Design review of an antibody Fv against a DUF2158 domain protein

The target is a DUF2158 domain-containing protein from Chitinophagaceae, and the sequence used may be a single domain of it.

Target sequence: MANKFKAGDKVVLKTGSPLMTVKGHAESHTSNGNIAIIDRYECIWSDGKKAQQAVFVEDILKMVEAAK

Starting Fv: VH: QVHLVQSGSELKKPGASVKVSCKASGYNYKYYAMKWVRQAPGQGLEWMGWILAGIDESAYAQGFTGRFVFSLDTSVDTAFLEISSLKTEDTGIYYCATNGEFTTPEEVGLAFSLGVWGRGTLVTVSS VL: QSVLTQPPSASGTPGQSVNISCSGSSSNLGGRNVYWYQQLPGTAPKLLIYRNNERPSGVPDRFSGSKSDTSASLAISGLRSEDEADYYCATFDYSLAATLFGGGTKLTVL

Predicted structure:
Amino acid sequence: MANKFKAGDKVVLKTGSPLMTVKGHAESHTSNGNIAIIDRYECIWSDGKKAQQAVFVEDILKMVEAAK
Amino acid sequence: QVHLVQSGSELKKPGASVKVSCKASGYNYKYYAMKWVRQAPGQGLEWMGWILAGIDESAYAQGFTGRFVFSLDTSVDTAFLEISSLKTEDTGIYYCATNGEFTTPEEVGLAFSLGVWGRGTLVTVSS
Amino acid sequence: QSVLTQPPSASGTPGQSVNISCSGSSSNLGGRNVYWYQQLPGTAPKLLIYRNNERPSGVPDRFSGSKSDTSASLAISGLRSEDEADYYCATFDYSLAATLFGGGTKLTVL
Repeated sequence: MANKFKAGDKVVLKTGSPLMTVKGHAESHTSNGNIAIIDRYECIWSDGKKAQQAVFVEDILKMVEAAK
Repeated sequence: QVHLVQSGSELKKPGASVKVSCKASGYNYKYYAMKWVRQAPGQGLEWMGWILAGIDESAYAQGFTGRFVFSLDTSVDTAFLEISSLKTEDTGIYYCATNGEFTTPEEVGLAFSLGVWGRGTLVTVSS
Repeated sequence: QSVLTQPPSASGTPGQSVNISCSGSSSNLGGRNVYWYQQLPGTAPKLLIYRNNERPSGVPDRFSGSKSDTSASLAISGLRSEDEADYYCATFDYSLAATLFGGGTKLTVL
């Protein structure tokens, strides 16, 4: 799997979200006798007071702006 | 809190065009997609697609890739659905919908749901 | 073609419980979350359940959801006449960023 996003990229969920920054790449596996690598990214955003973070699958993320 | 107000019912003849509006309040259109859902009379909910102004992108479900156009006017926080060359099978209620904002990781699951709906716009196409 | 199958109708009497099923395949339900929407007559749909069994604020706990690998169920306990509505299951396709609705179940409360 190619890395679609890198640390510092500005992203949103395709459905809608606060503007987020990619912190890093992650992956997961299935346990059904085959290993499927699902690309996931840790993303951070501000709620106005402190940083929040969650992991999202690559397919739902959209680039708003690469680092300028 | 997010609130979606849709324009009133439309009665059209085949071949005409219609433009349905969906005005949002309490919603940042730049970062949130507006979704459109159709419901033909006596039928179920049918996904049409979405528009997200902040990345200048939209997507249409198969079957909606021709005569259906989503647009957004961010100066008045209003999304539009335009249907050209109307057919009688276009008769139905057209809903706009969105997910609400999330702030905490625990709320992220709401982003993949349709938590806020307009009341719908009935479009009737008959000769 | 992904299709979520619901029974077209269900019924119960006030105070009883009812379950509304939602069946799919590994490709449209397996490994995916299920959402439920309530549509009262003449109104827009309302989100009832997200992430298989989570209730948004304001939804009473007599509405509950469950999910197995290729099926899901909405349970409504303590039925009331105002629960008479259409109920839709749905899933979310991450690659298309699209909601996939089931065909709906008309619940009649006798």

The site comprises a loop from K14 to P18, strand residues including V12, L13, W45, F56, V57 and K62, and a helical stretch bearing D59 and I60. Binder residues are marked VH or VL, and unmarked residues are the target's. Numbering runs sequentially along each chain, without an antibody numbering scheme. All structures and binding effects here come from computation, not measurement.

The first candidate pairs VH E57D with VH N99Y and is predicted to diminish binding. In the starting design, VH E57 in CDR-H2 forms a salt bridge with K62, while VH N99 in CDR-H3 grazes T15 and G16. The candidate has no reliable modelled structure. The shorter aspartate may struggle to reach the lysine, or tyrosine may crowd the loop.

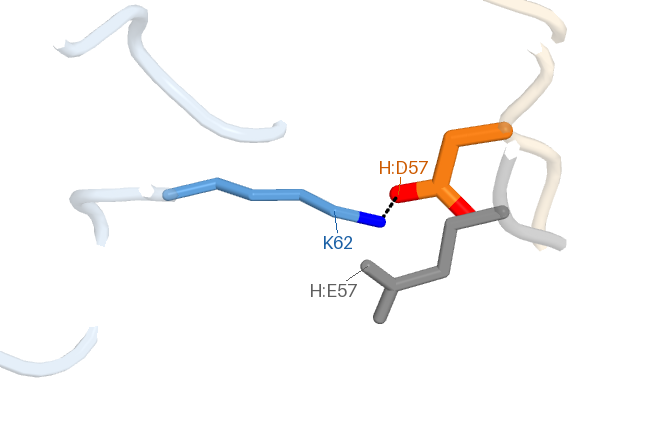
VH E57D beside K62, with the old side chain in gray, the new one in orange and target residues in blue. The close-ups each come from a single predicted structure, whose polar contacts are dashed; only those that persist from model to model count as bonds in the text.

VH Y31G with VH L52M leaves predicted binding about the same. In CDR-H1, glycine gives up the tyrosine's contacts with V12 and L19 but keeps its backbone hydrogen bond to S17. In CDR-H2, methionine retains the leucine's contact with K14 and also reaches V12, which may offset the loss. The starting design remains the current lead.

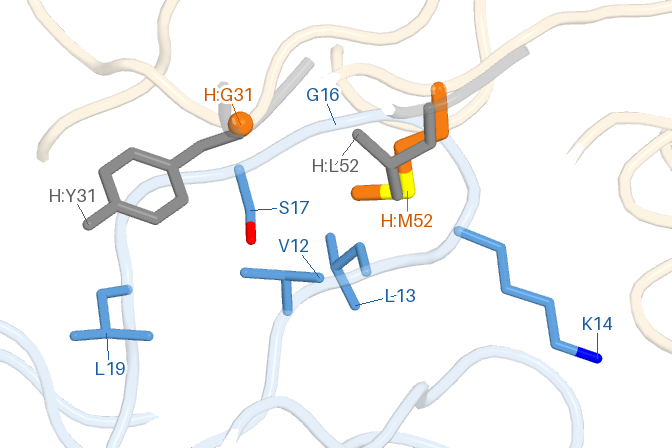
VH Y31G and VH L52M with V12, K14, S17 and L19.

Combining VH F102L with VL A97W is predicted to diminish binding sharply. VH F102 in CDR-H3 normally nestles among L13, S17, P18 and W45, and VL A97 in CDR-L3 lies against K14. No dependable pose emerges. Leucine may underfill the space the ring occupies, and tryptophan may be too large beside K14.

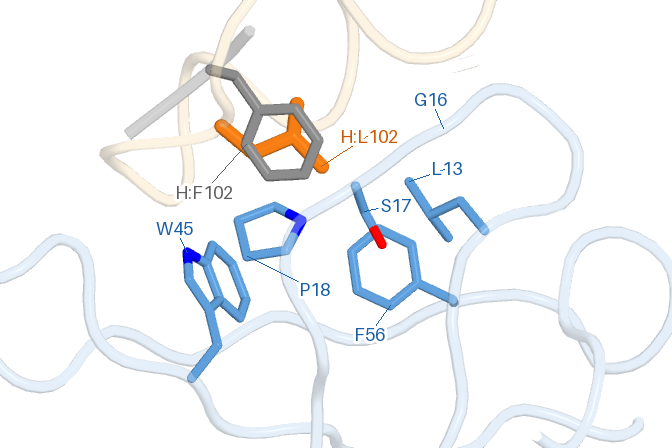
VH F102L with L13, S17, P18 and W45.

For VL L96T with VL A97L, predicted binding is essentially unchanged. VL position 96 has no lasting target contact as either residue, and leucine at VL 97 meets K14 just as alanine does. Elsewhere, VH Y32 loses touch with G16 and S17. The larger side chain at VL 97 fits but finds no new partner.

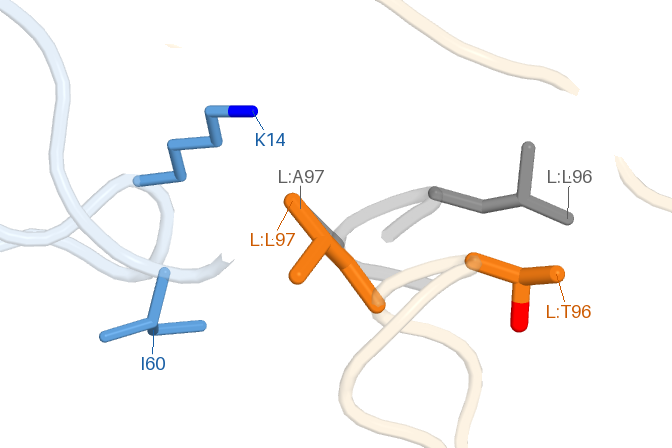
VL A97L and VL L96T with K14 and I60.

VH F102M with VH F112L is predicted to diminish binding severely. The two CDR-H3 phenylalanines flank L13 in the current lead, with VH F102 also against W45 and VH F112 against F56 and I60. The candidate cannot be placed with confidence. Both replacements are hydrophobic, which suggests that this surface needs the size or flat shape of at least one ring.

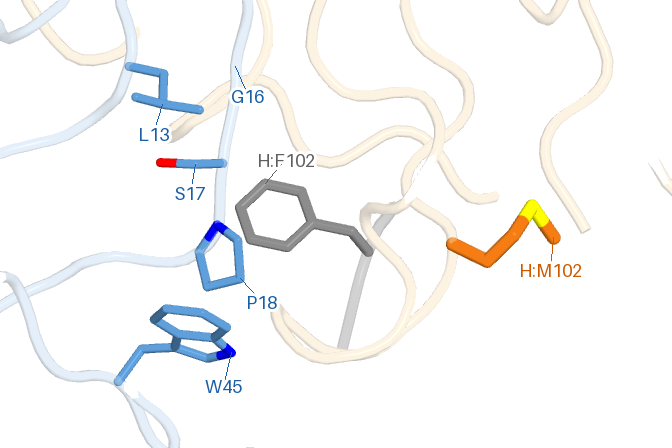
VH F102M, laid onto the earlier design's pose, with L13, S17, P18 and W45.

The pair VH Y31H and VH N99T is predicted to diminish binding. It replaces the ring lying over V12 and L19 with a smaller, more polar one, and puts a branched side chain beside T15 and G16. The resulting pose is too uncertain to show which matters, though the earlier tolerance of glycine at VH 31 casts some suspicion on VH N99T.

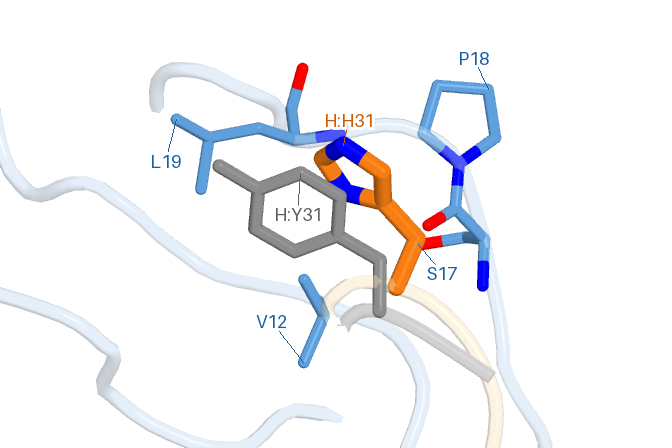
VH Y31H, laid onto the earlier design's pose, with V12, S17 and L19.

Together, VH F112Y and VL Y94E are predicted to diminish binding greatly. VH F112 sits against L13, F56 and I60, and VL Y94 in CDR-L3 covers V57 and I60. There is no trustworthy structure for the candidate, but bringing a hydroxyl and a negative charge to this nonpolar patch could be costly, as both groups must shed water to be buried.

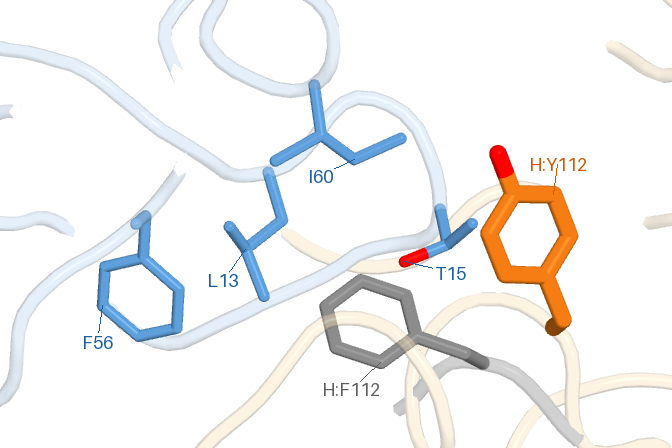
VH F112Y, laid onto the earlier design's pose, with L13, F56 and I60.

VH G109E with VL A97I is predicted to boost binding. Isoleucine keeps the K14 contact and adds I60, plausibly extending the hydrophobic seal around it. VH position 109 in CDR-H3 stays off the target, though VH P105 in the same loop now meets Q52, so an effect on loop shape is also possible. Both edits carry forward, and this candidate becomes the current lead.

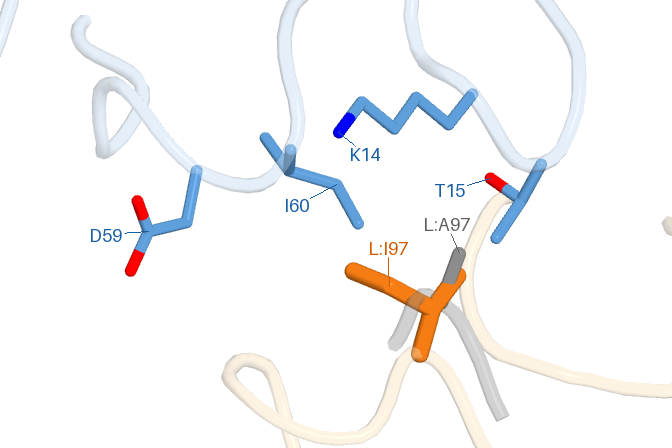
VL A97I with K14, T15, D59 and I60.

A large drop in predicted binding follows VH Y31I with VL F92Y. In the current lead, VH Y31 touches V12, L19 and V64 and bonds through its backbone to S17. Isoleucine loses these interactions and only skims G16 and S17, perhaps because its branched side chain sits poorly here. Tyrosine at VL 92 in CDR-L3 keeps the contacts with T15 and I60, although its hydroxyl could carry a cost of its own.

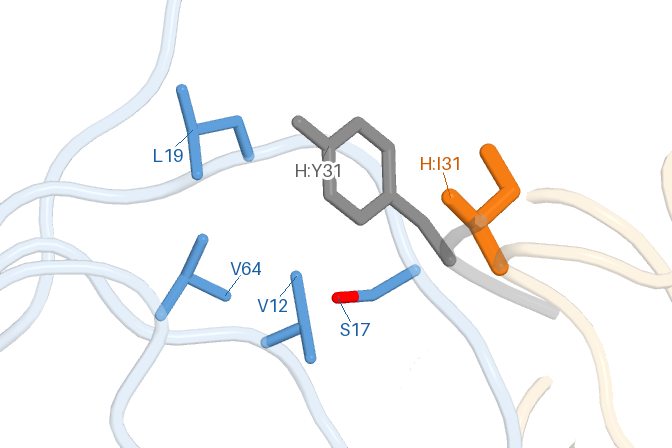
VH Y31I with V12, S17, L19 and V64.

VH N99F with VL Y94L is predicted to diminish binding. Phenylalanine trades the asparagine's hydrogen bond to the G16 backbone for contact with T15, G16 and S17. CDR-H1 rearranges: the backbone bonds from VH Y31 to S17 and VH A33 to T15 give way to bonds from VH Y32 to S17 and VH A33 to K14. Leucine at VL 94 still covers V57 and I60, so the disturbance around the target loop seems the likelier cause.

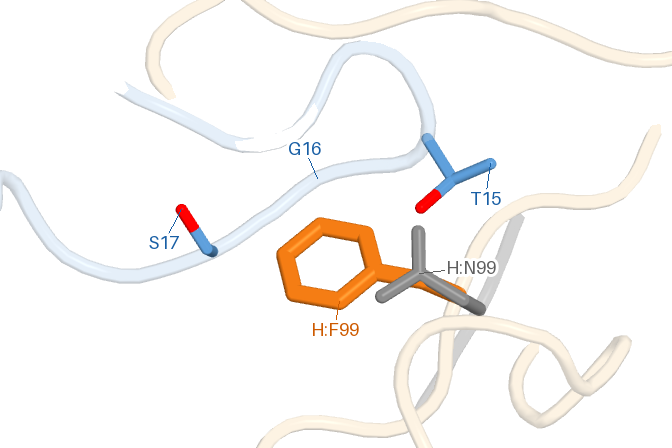
VH N99F with T15, G16 and S17.

With VH Y31I and VH Y32D, the prediction is for greatly diminished binding. These edits remove neighboring CDR-H1 rings, one over V12, L19 and V64 and the other against G16 and S17. No credible pose results. Isoleucine may again be a poor fit, and aspartate would put a charge beside an uncharged part of the loop.

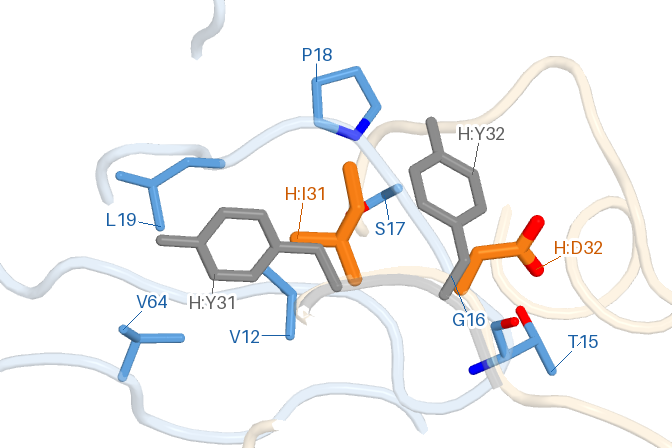
VH Y31I and VH Y32D, laid onto the earlier design's pose, with V12, G16, S17, L19 and V64.

VH T103K with VH G115A, both in CDR-H3, is predicted to boost binding. Lysine preserves the threonine's backbone hydrogen bond to W45 and its contact with D47. A positive charge near that aspartate may help, though no salt bridge appears. Alanine at VH 115 makes no target contact but could stiffen the base of the loop. VH Y31 loses V64, so the contacts alone do not explain the gain. Both edits join the current lead.

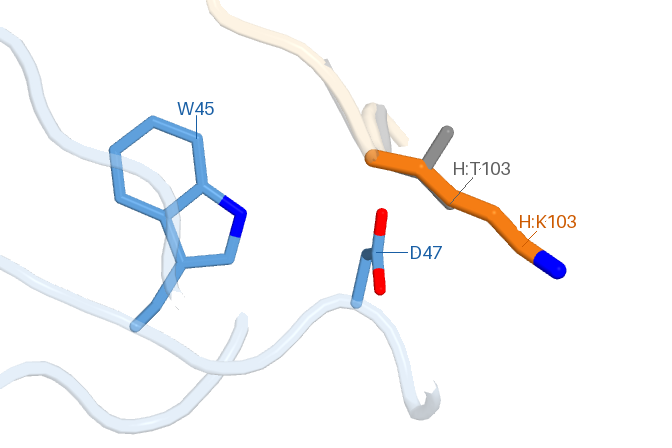
VH T103K with W45 and D47.

Predicted binding holds roughly steady with VL Y94I and VL I97T. Isoleucine at VL 94 keeps V57 and I60 and adds D59, while threonine at VL 97 keeps K14 but loses I60. VH E57 also gains contact with K62. Gains and losses may balance, and VL 94 appears able to do without a ring. Neither edit is kept.

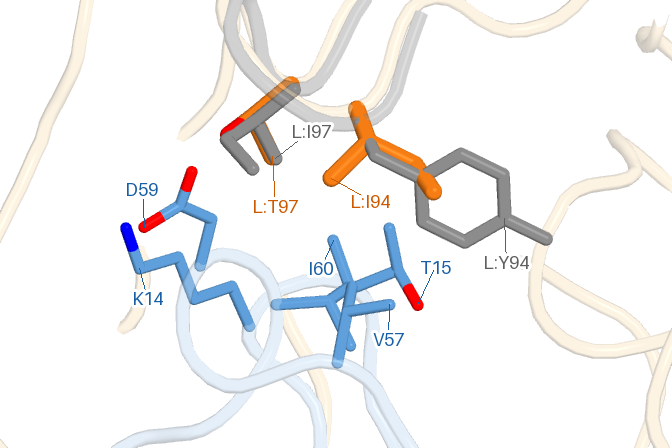
VL Y94I and VL I97T with K14, V57, D59 and I60.

Introducing VH Y32H and VH A33L is predicted to diminish binding. Histidine only brushes the loop where tyrosine rests against G16 and S17. Leucine touches K14 and T15 but lacks the alanine's backbone bond to T15. The hydrogen bonds from VH Y31 to S17 and VH K35 to T15 also disappear, while VH Y29 moves against G16, S17 and P18. The target loop seems to be seated less well.

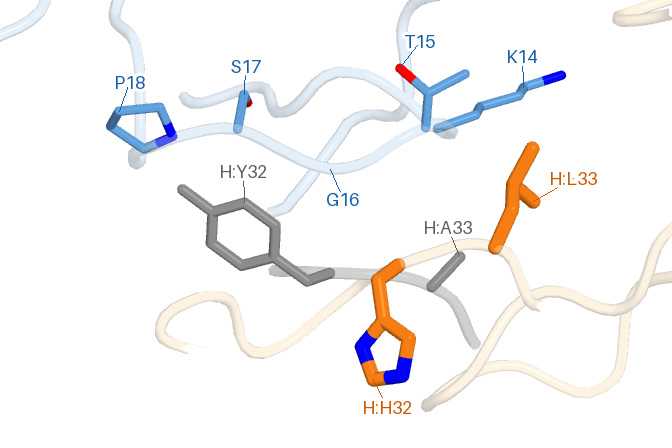
VH A33L and VH Y32H with K14, T15, G16 and S17.

VH A33S with VH V108P makes little difference to predicted binding. Serine stays against T15 and hydrogen bonds to the K14 backbone in place of the old bond to T15. Proline in CDR-H3 gives up the valine's contacts with W45 and F56, VH K103 loses its bond to W45, and VH Y32 leaves the loop. New contacts from VH Y29 to S17 and P18, and from VH W50 to K14, may compensate.

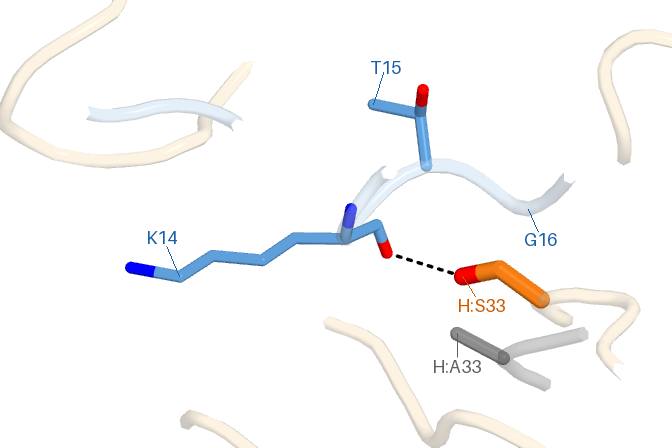
VH A33S with K14, T15 and G16.

The combination of VH Y32L and VH T104S is predicted to boost binding. Leucine lets go of G16 and S17, and serine in CDR-H3 just skirts W45 and Q52, as threonine does. The backbone bonds from VH Y31 to S17 and VH A33 to T15 are lost, but VH Y31 regains V64, VH W50 meets K14 and VH E57 lies against K62. The edited residues' own contacts offer no explanation, so the benefit may come from a resettling of the interface. Both edits enter the current lead.

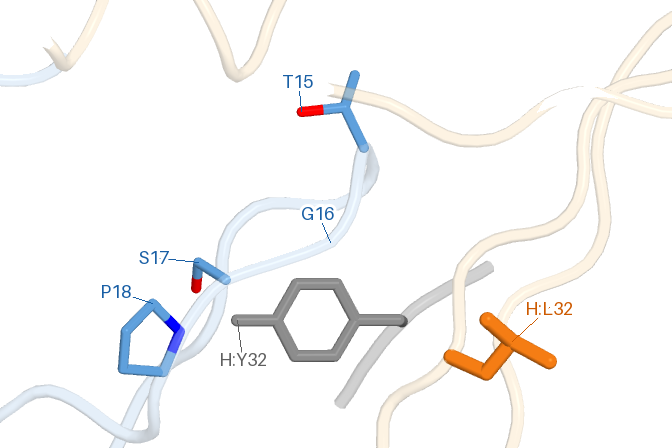
VH Y32L with T15, G16, S17 and P18.

VH P105A with VL F92N is predicted to diminish binding steeply. The current lead has VH P105 against Q52 and VL F92 against T15 and I60, whereas the candidate's placement is uncertain. Losing proline may loosen CDR-H3, and a small, polar asparagine would be poor cover for I60.

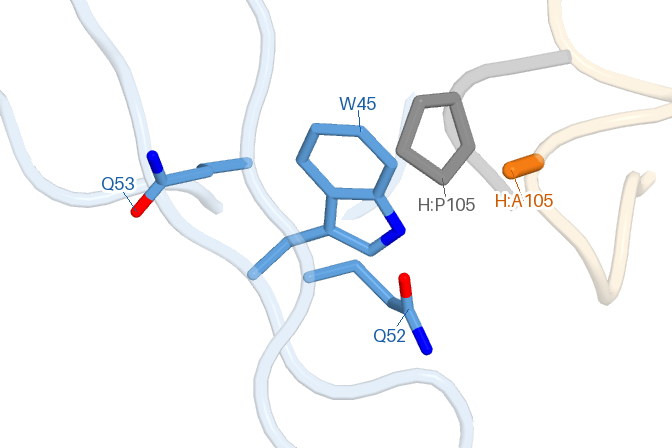
VH P105A, laid onto the earlier design's pose, with W45, Q52 and Q53.

VH A33Q with VH L52A leaves predicted binding about level. Glutamine keeps the T15 contact and extends to G16. Alanine at VH 52 withdraws from V12, L13 and K14, which leucine only grazes in the current lead, so there is probably little to lose. Neither edit is carried forward.

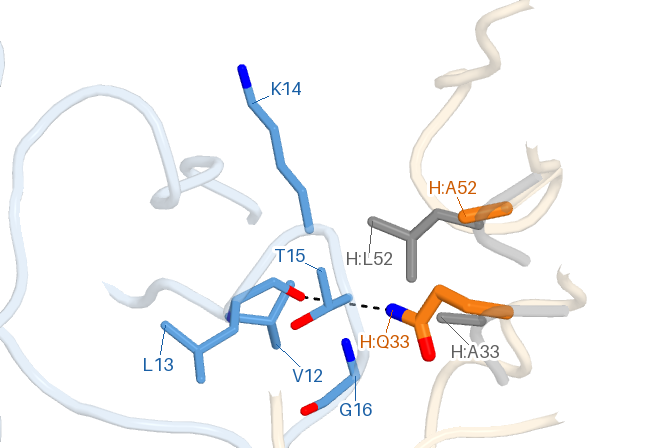
VH A33Q and VH L52A with V12, L13, K14, T15 and G16.

The best design overall carries VH Y32L, T103K, T104S, G109E and G115A, together with VL A97I. It is predicted to bind far better than the starting Fv, and its interface is modelled with confidence.

Final Fv: VH: QVHLVQSGSELKKPGASVKVSCKASGYNYKYLAMKWVRQAPGQGLEWMGWILAGIDESAYAQGFTGRFVFSLDTSVDTAFLEISSLKTEDTGIYYCATNGEFKSPEEVELAFSLAVWGRGTLVTVSS VL: QSVLTQPPSASGTPGQSVNISCSGSSSNLGGRNVYWYQQLPGTAPKLLIYRNNERPSGVPDRFSGSKSDTSASLAISGLRSEDEADYYCATFDYSLIATLFGGGTKLTVL

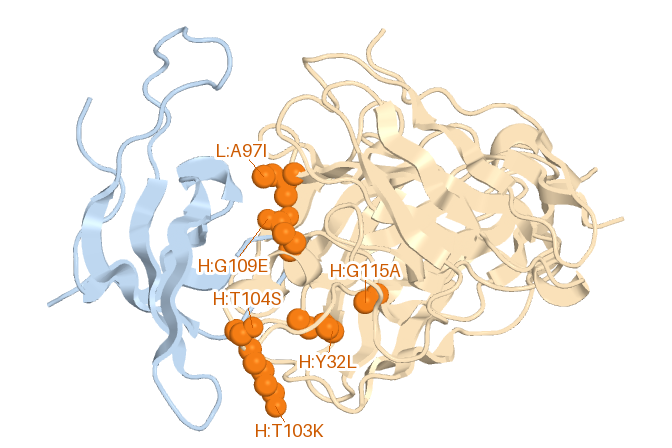
The whole final complex, with the target in pale blue, the binder in pale orange and side chains that differ from the start as orange spheres.

Since every edit is tested in a pair, preferences at single positions are inferences. The predictions favor a hydrophobic core of phenylalanines: VH F102 against L13, P18 and W45, VH F112 against L13, F56 and I60, and VL F92 against T15 and I60. Every candidate that alters one of them fares far worse. Around that core, they favor tyrosine or isoleucine at VL 94 over V57 and I60, and isoleucine at VL 97 between K14 and I60.

For the target loop, the predictions favor polar partners for its backbone, with VH K35 bonding to T15 and VH N99 to G16, helped by the backbone of VH A111 at T15. At the edges, the best design sets VH E57 in salt bridges with K14 and K62, VH K103 beside D47 and VH Y31 over V12 and V64. VH 33 and VH 52 allow some variety, and VH 32 need not touch the target. The changes to avoid, on these predictions, are shrinking the core rings, adding polar or charged groups to the F56, V57 and I60 patch, replacing VH N99, and placing isoleucine at VH 31.